Scientist: The target is a gamma-butyrobetaine hydroxylase-like N-terminal domain-containing protein: MEVTWEDGARSTYSGEQLRWACPCAECRGEAGIPGRLARVKTLNDAEVRIRDVTLVGQYALQIAFESGHATGIYTFSFLRHLV

The starting antibody Fv, with its heavy (HC) and light (LC) chains each numbered sequentially, is: VH: EVKLEESGGGLVQPGGSMKLSCAASGFDYEVPYMDWVRQSPEKGLEWVAEIFKSRKVIAIHYAESVKGRFTVSRDDSKSSVYLQMNSLRAEDTGIYYCSGNNFSYWGQGTLVTVSA VL: QVVLTQSPGIMSASPGEKVTITCSASSSVLKMYWFQQKPGTSPKLWIYSTSKLVSGVPARFRGSGSGTSYSLTISRMEAEDAATYYCQQRLFYPRTFGGGTKLEIK

Structure prediction before any mutation:
């Protein structure tokens, strides 16, 4: 996935990078509950293959993976600061 | 039992520097989000910085009021998070909290006073 | 940045009264989080993901809302509920908190 920002900068994201960085409550954990990926060491091909990318309002992308995981809402600020 | 403990606060003059530490224990899993939040009577609770890490993926964000002056870092081998604060100002005065697991755990806080 | 406005700033309630604290966001935030803080202690996450209670939080607490309007409700006030309550959004950077609502027991 490639994003060109308003200042002309470009960012490239692999499906694996985006899956590990998934910001959804299930993946990140909260309220004393570990995230789904907290104890996972590897991801299979379906879990890292992007199926679809959908614009959410004017502030984020929803990214769906071939595994069926689609609950991640990636704000542009979050994406801009990923390394 | 999860425990976060801040240290390194104290009195410092404007323009000075200070480094805060947060020691984490009791996590038997990866914690992607670690945050610094400060509290003062004038501004209430104010988010300061966040370091996100999941495997090798890292994202760091700062409040605009501290950007360029503060640096957050983490050392997973020491289970610690740090906040390097430079060019300190009076408005940076407050209690600084370390928070983990998306604001689910908080330390006791460490007082930072910036006064001439 | 997203500004969170809590109402009321201060209120008192007798034991057994229903209490409602509101949090209004300057733009839509999808989910709201609530913290309880007592004097001399750090904030505690109290309600997460708008309506889910943190383990150990009494069932008399309820969170609700969507879009820009959220609330925390205590069905029957108890003395131990006296504290300051903060709302928080964490969809956008910077993460922002409301100004707090100080809840006192009569």
């Amino acid at each position: 996935m490639e994003v060109t920002w308003e200042d002309g900068a470009r960012s490239t994201y692999s499906g694996e990078q985006l899956r590990w960085a998934c910001p959804c409550a299930e993946c990140r954990g909260e309220a004393g509950i570990p995230g789904r990926l907290a104890r996972v060491k590897t991801l299979n091909d379906a879990e890292v293959r992007i199926r679809d990318v959908t614009l959410v309002g004017q502030y984020a992308l929803q990214i769906a993976f071939e595994s069926g995981h689609a609950t991640g809402i990636y704000t542009f600020s979050f994406l801009r600061h990923l390394v | 039992e999860v425990k976060l403990e801040e240290s390194g606060g104290g009195l410092v003059q404007p323009g000075g520097s200070m480094k805060l530490s947060c020691a984490a224990s009791g996590f038997d899993y990866e914690v992607p989000y670690m945050d610094w939040v400060r509290q003062s009577p004038e501004k209430g609770l104010e988010w300061v910085a966040e370091i996100f890490k999941s495997r090798k993926v890292i994202a760091i964000h700062y409040a605009e009021s501290v950007k360029g002056r503060f640096t957050v870092s983490r050392d997973d081998s020491k289970s610690s998070v740090y906040l390097q604060m430079n060019s300190l100002r009076a408005e940076d005065t407050g209690i600084y909290y370390c928070s983990g697991n998306n604001f689910s755990y908080w330390g006791q806080g460490t007082l930072v006073t910036v006064s001439a | 940045q997203v500004v969170l406005t809590q109402s009321p700033g201060i209120m008192s309630a007798s034991p057994g009264e229903k209490v409602t604290i509101t949090c209004s966001a300057s733009s839509s935030v999808l989910k709201m989080y609530w913290f309880q803080q007592k004097p001399g202690t750090s904030p505690k996450l109290w309600i997460y993901s708008t309506s889910k209670l943190v383990s150990g939080v009494p069932a008399r607490f309820r969170g609700s809302g969507s879009g820009t309007s959220y609330s925390l409700t205590i069905s029957r006030m108890e003395a131990e509920d006296a504290a300051t309550y903060y709302c928080q959004q964490r969809l956008f950077y910077p993460r922002t908190f409301g100004g707090g609502t100080k809840l006192e027991i009569k």

Colleague: However plausible they seem, the structures and binding effects here are predictions, not measurements.

Scientist: LC L91 rests against target Y59. Does L91D undermine what the starting design does well?

Colleague: Yes, it severely undermines predicted binding. No reliable pose emerges, but a charged carboxylate probably makes a poor substitute for leucine against an aromatic ring.

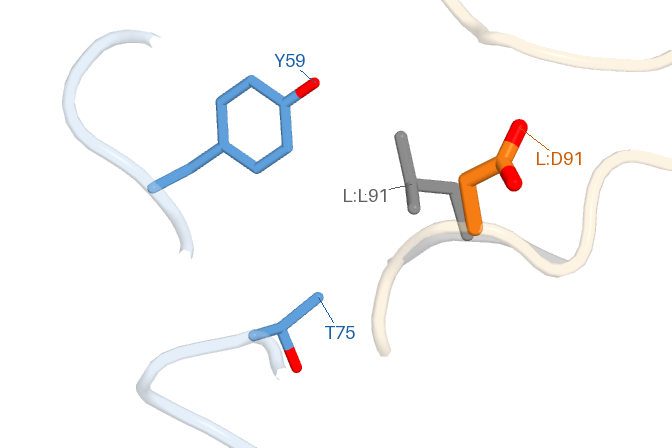
LC L91D near target Y59 and T75, with the old side chain gray, the new one orange and target residues blue. The close-ups each come from a single predicted structure, whose polar contacts are dashed; only those that persist from model to model count as bonds in the text.

Scientist: HC Y29 lies against target P34, A38 and R39, and HC Y33 against target R28. Any binding benefit from Y29N with Y33F?

Colleague: None, the pair is a predicted liability. The variant can't be placed with confidence, and the cost could come from losing the first tyrosine, the second's hydroxyl, or both.

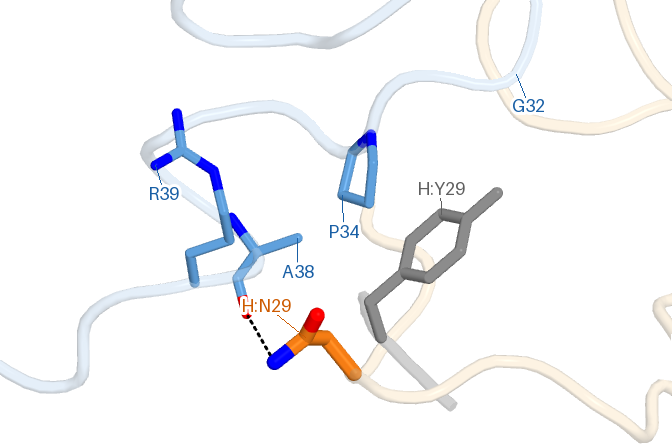
HC Y29N near target G32, P34, A38 and R39.

Scientist: If HC Y29F were made alone, keeping a ring for that same patch, would it lose grip?

Colleague: Yes, its predicted grip loosens sharply. The hydroxyl may matter, though it makes no evident hydrogen bond to the target, and the new pose is too uncertain to explain the loss.

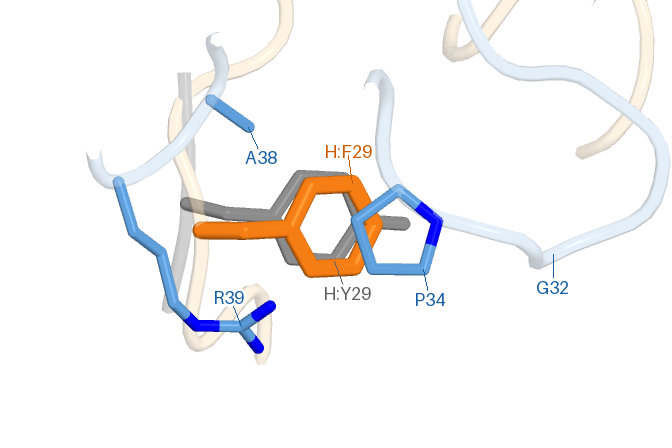
HC Y29F near target G32, P34, A38 and R39.

Scientist: HC I58 makes a backbone-to-backbone hydrogen bond with target V83. Does I58H undermine the parent?

Colleague: No, it is predicted to keep pace, so the parent stays. Histidine makes no lasting contact, but gains elsewhere, including a salt bridge from HC E50 to target R28, may offset the losses.

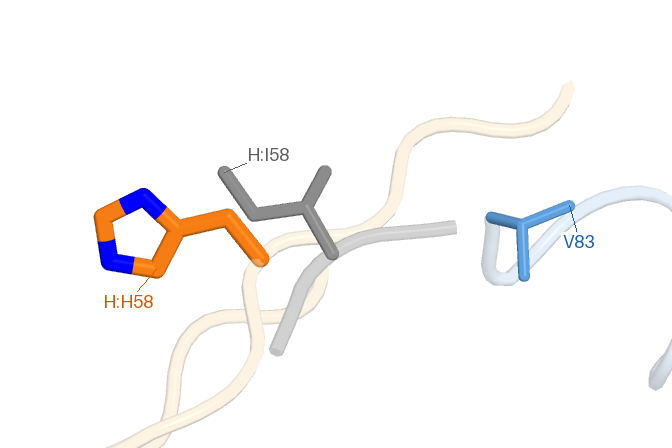
HC I58H beside target V83.

Scientist: HC D28 forms a salt bridge with target R39. Any benefit from D28W?

Colleague: None, it's a computed liability. Tryptophan finds no steady partner, and neighboring HC Y29 loses target P34. A neutral ring apparently can't replace the charge pairing.

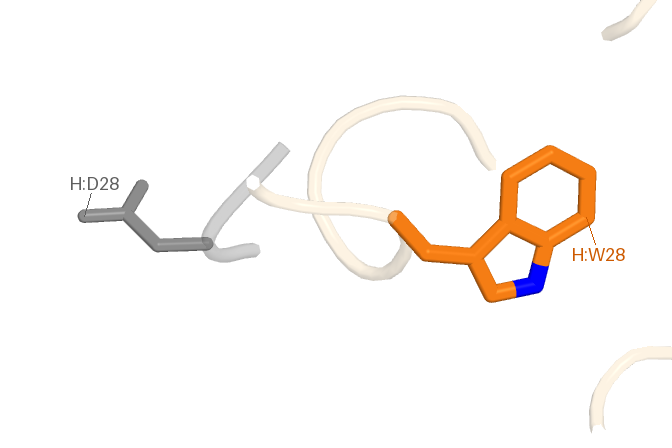
HC D28W, with the old binder overlaid on the new pose and no target residue near enough to draw.

Scientist: HC E30 only grazes target A38. Would the E30L variant lose grip?

Colleague: Yes, its grip is expected to loosen. Leucine also just brushes A38, while the hydrogen bond to target G32's backbone passes from HC N101 to HC S104. These contacts don't clearly explain the decline.

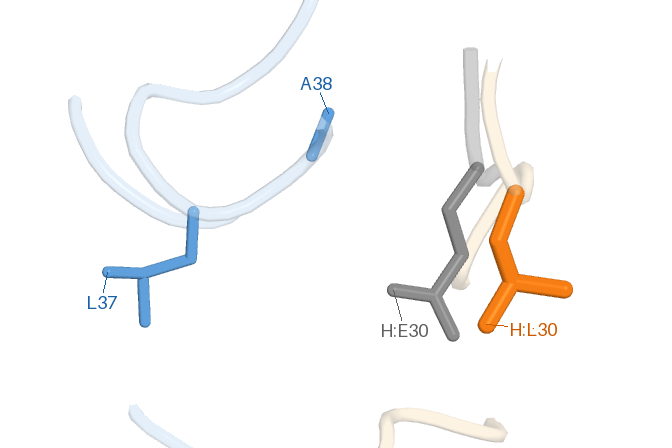
HC E30L near target L37 and A38.

Scientist: LC R90 forms a salt bridge with target E30 and sits near the like charge of target R28. Does R90Q undermine the parent?

Colleague: No, it builds on it with a large predicted gain and becomes the new parent. Glutamine lies against R28 and hydrogen-bonds to it, while LC Y33 settles against target E30. Trading repulsion for a neutral polar partner probably outweighs the lost salt bridge, even though LC R95 now sits near R28.

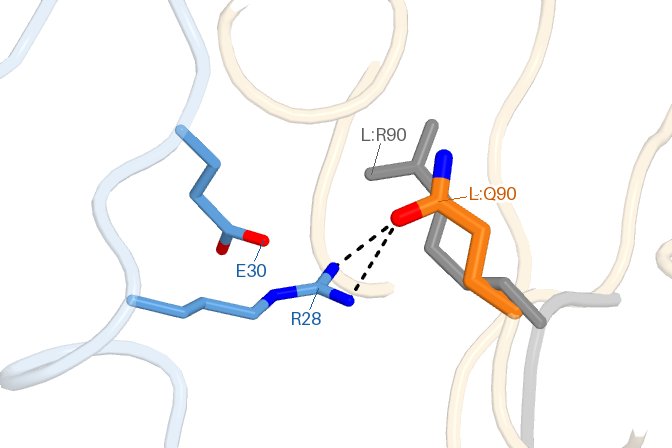
LC R90Q near target R28 and E30.

Scientist: Back at HC I58, with its backbone bond to target V83, any benefit from I58W?

Colleague: No predicted benefit or harm, so isoleucine stays. Tryptophan keeps the bond and leans on V83. With histidine also tolerated, the side chain seems to matter little here.

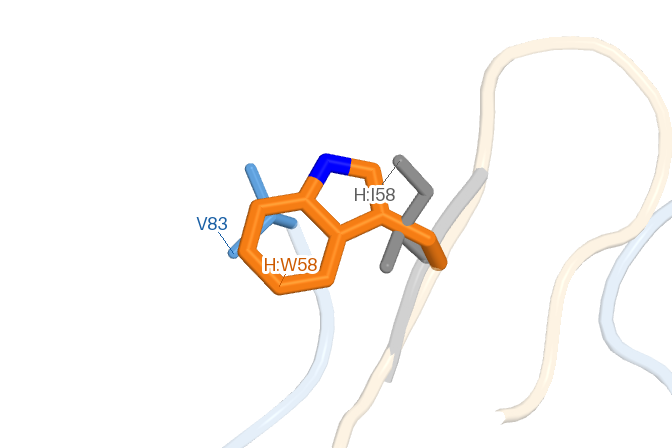
HC I58W beside target V83.

Scientist: HC Y33 touches target R28, and HC Y105 touches target G32. Would a variant with Y33I and Y105L lose grip?

Colleague: Yes, its modelled grip loosens greatly. Isoleucine still meets R28, but leucine has no stable contact. HC N101 loses target E30 and G32, and HC N102 stops resting against R28. The tyrosines may support the HC's third binding loop, though neither change can be blamed alone.

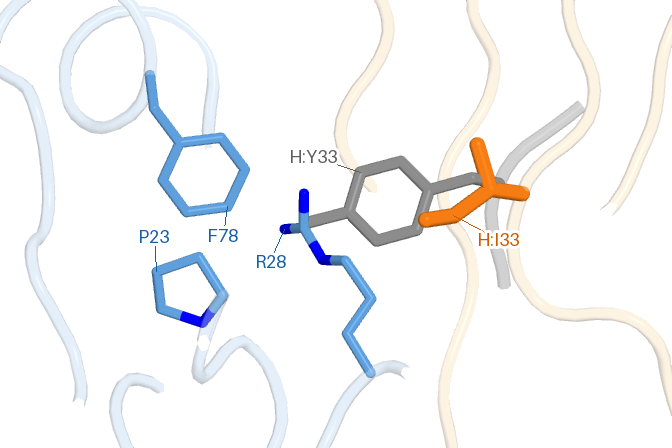
HC Y33I near target P23, R28 and F78.

Scientist: LC Y48, in the framework, covers target E30 and A31. Does Y48S undermine the parent?

Colleague: Yes, predicted binding weakens. The new serine and LC S49 both hydrogen-bond to E30, but those bonds apparently don't make up for the ring's broad contact.

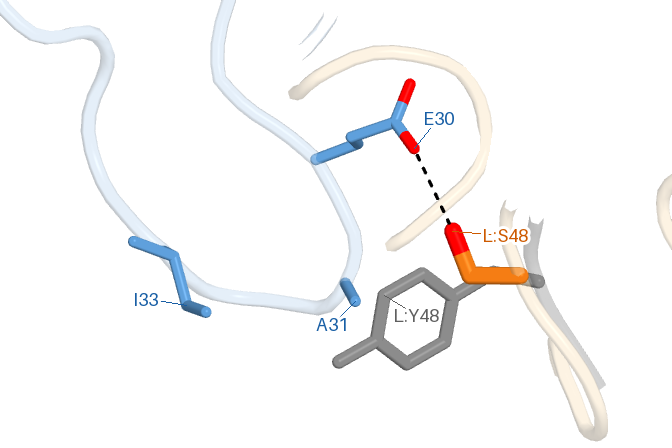
LC Y48S near target E30, A31 and I33.

Scientist: HC A59 nestles against target F78, H81 and L82. Any benefit from A59V?

Colleague: None, it's a major predicted liability. Valine only skims H81 and L82, and HC F52, V57 and I58 each lose a contact. The branched side chain probably wedges a close fit apart.

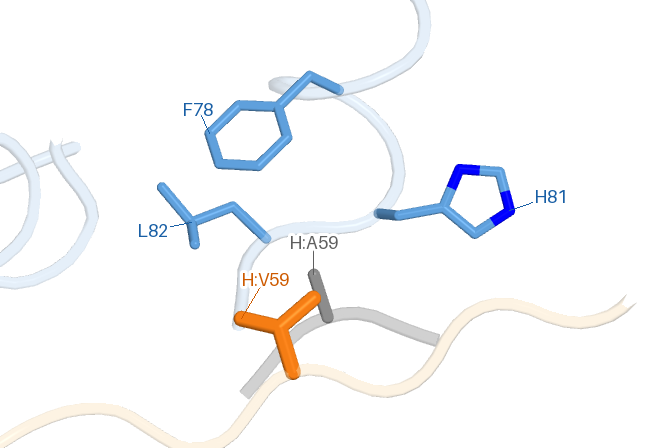
HC A59V near target F78, H81 and L82.

Scientist: HC F52 sits against target A21, F78 and L82. If F52Y were made, would it lose grip?

Colleague: Yes, by a wide margin in the predictions. Tyrosine keeps A21 and hydrogen-bonds to target W20's backbone, but leaves F78 and L82, while HC S54 and H61 lose bonds to the target's backbone. Satisfying the hydroxyl may pull the ring off its hydrophobic patch.

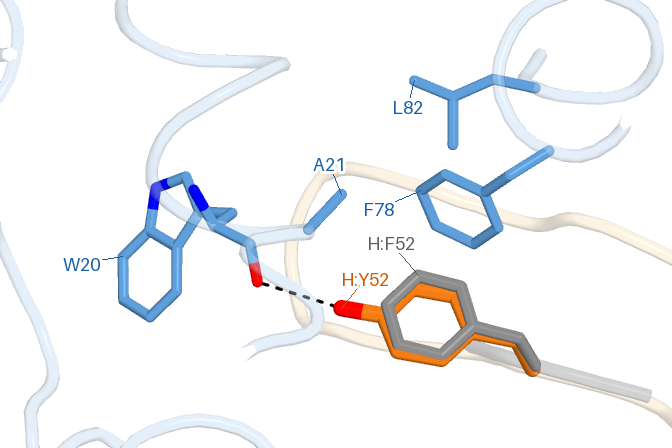
HC F52Y near target W20, A21, F78 and L82.

Scientist: HC V57 contacts target Q17 and L82. Does V57L undermine the parent?

Colleague: No, it improves predicted binding and is carried forward. Leucine keeps only Q17, HC H61 loses target F78, and LC S49 gains a hydrogen bond to target E30. The longer side chain may fit Q17 better, but the contacts offer no clear explanation.

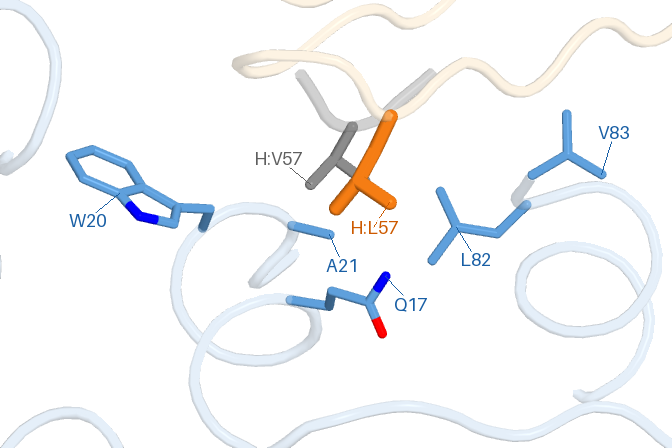
HC V57L near target Q17, W20, A21, L82 and V83.

Scientist: HC F52 has its patch of target A21, F78 and L82, while LC Y33 hydrogen-bonds to target R28 and E30. Any benefit from HC F52L with LC Y33K?

Colleague: None, they're a severe computed liability, with no trustworthy pose. Leucine may underfill the patch, or lysine may repel R28, but the effects can't be separated.

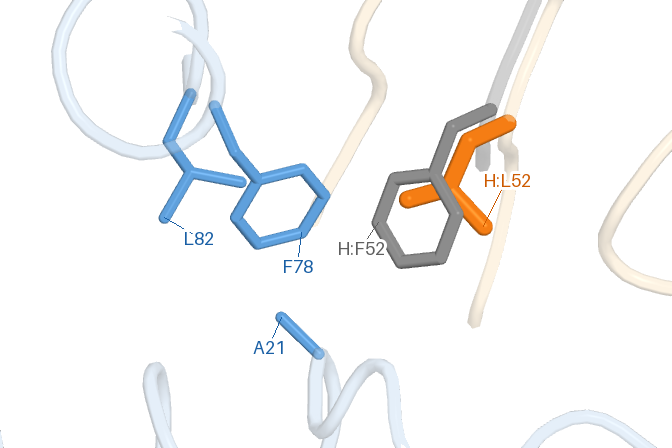
HC F52L near target A21, F78 and L82.

Scientist: HC S54 hydrogen-bonds to the target's backbone at W20. HC N102 does so at R28 and G29, and also rests against R28. Would S54V with N102T lose grip?

Colleague: No, the predicted grip tightens, and both changes are kept. Valine trades the hydrogen bond for packing against W20, while threonine keeps the R28 packing and the G29 bond. Nonpolar contact with tryptophan may help, but neither change earns the credit alone.

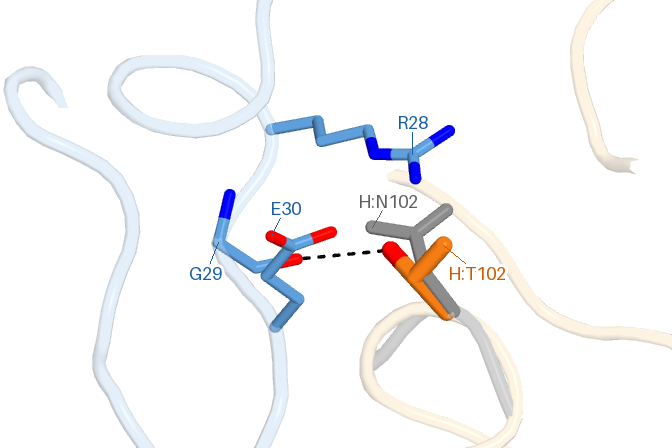
HC N102T near target R28, G29 and E30.

Scientist: Which design comes out best overall?

Colleague: The one combining LC R90Q with HC S54V, V57L and N102T. It has a confidently modelled interface and is predicted to bind far better than the start: VH: EVKLEESGGGLVQPGGSMKLSCAASGFDYEVPYMDWVRQSPEKGLEWVAEIFKVRKLIAIHYAESVKGRFTVSRDDSKSSVYLQMNSLRAEDTGIYYCSGNTFSYWGQGTLVTVSA VL: QVVLTQSPGIMSASPGEKVTITCSASSSVLKMYWFQQKPGTSPKLWIYSTSKLVSGVPARFRGSGSGTSYSLTISRMEAEDAATYYCQQQLFYPRTFGGGTKLEIK

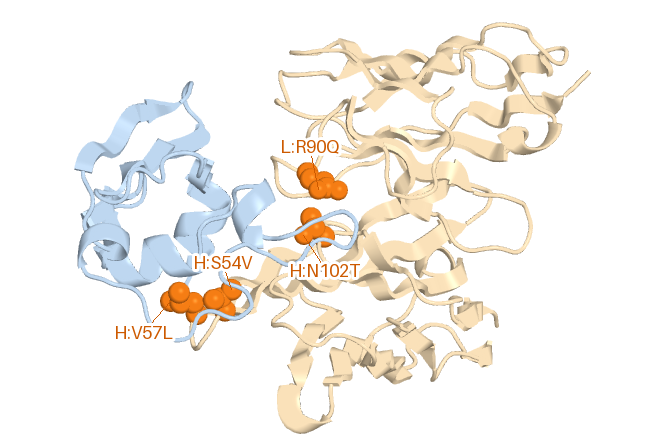
The whole final complex, with the target pale blue, the binder pale orange and side chains that differ from the start as orange spheres.

Scientist: So what does this target want from a binder?

Colleague: Around target R28 and E30, the predictions favor neutral, polar glutamine over arginine at LC 90, and a broad tyrosine at LC 48. Near target R39, they favor acidic HC D28 alongside HC Y29, hydroxyl included. Elsewhere they favor well-fitted nonpolar side chains: HC F52 and small HC A59 against target F78 and L82, HC L57 against target Q17, and LC L91 against target Y59. HC V54 and T102 are favored as a pair, while HC 58 tolerates variety.

They argue against extra bulk at HC 59, a hydroxyl on HC F52, a negative charge at LC 91, leucine at HC 30, and giving up aromatic packing just to gain a hydrogen bond.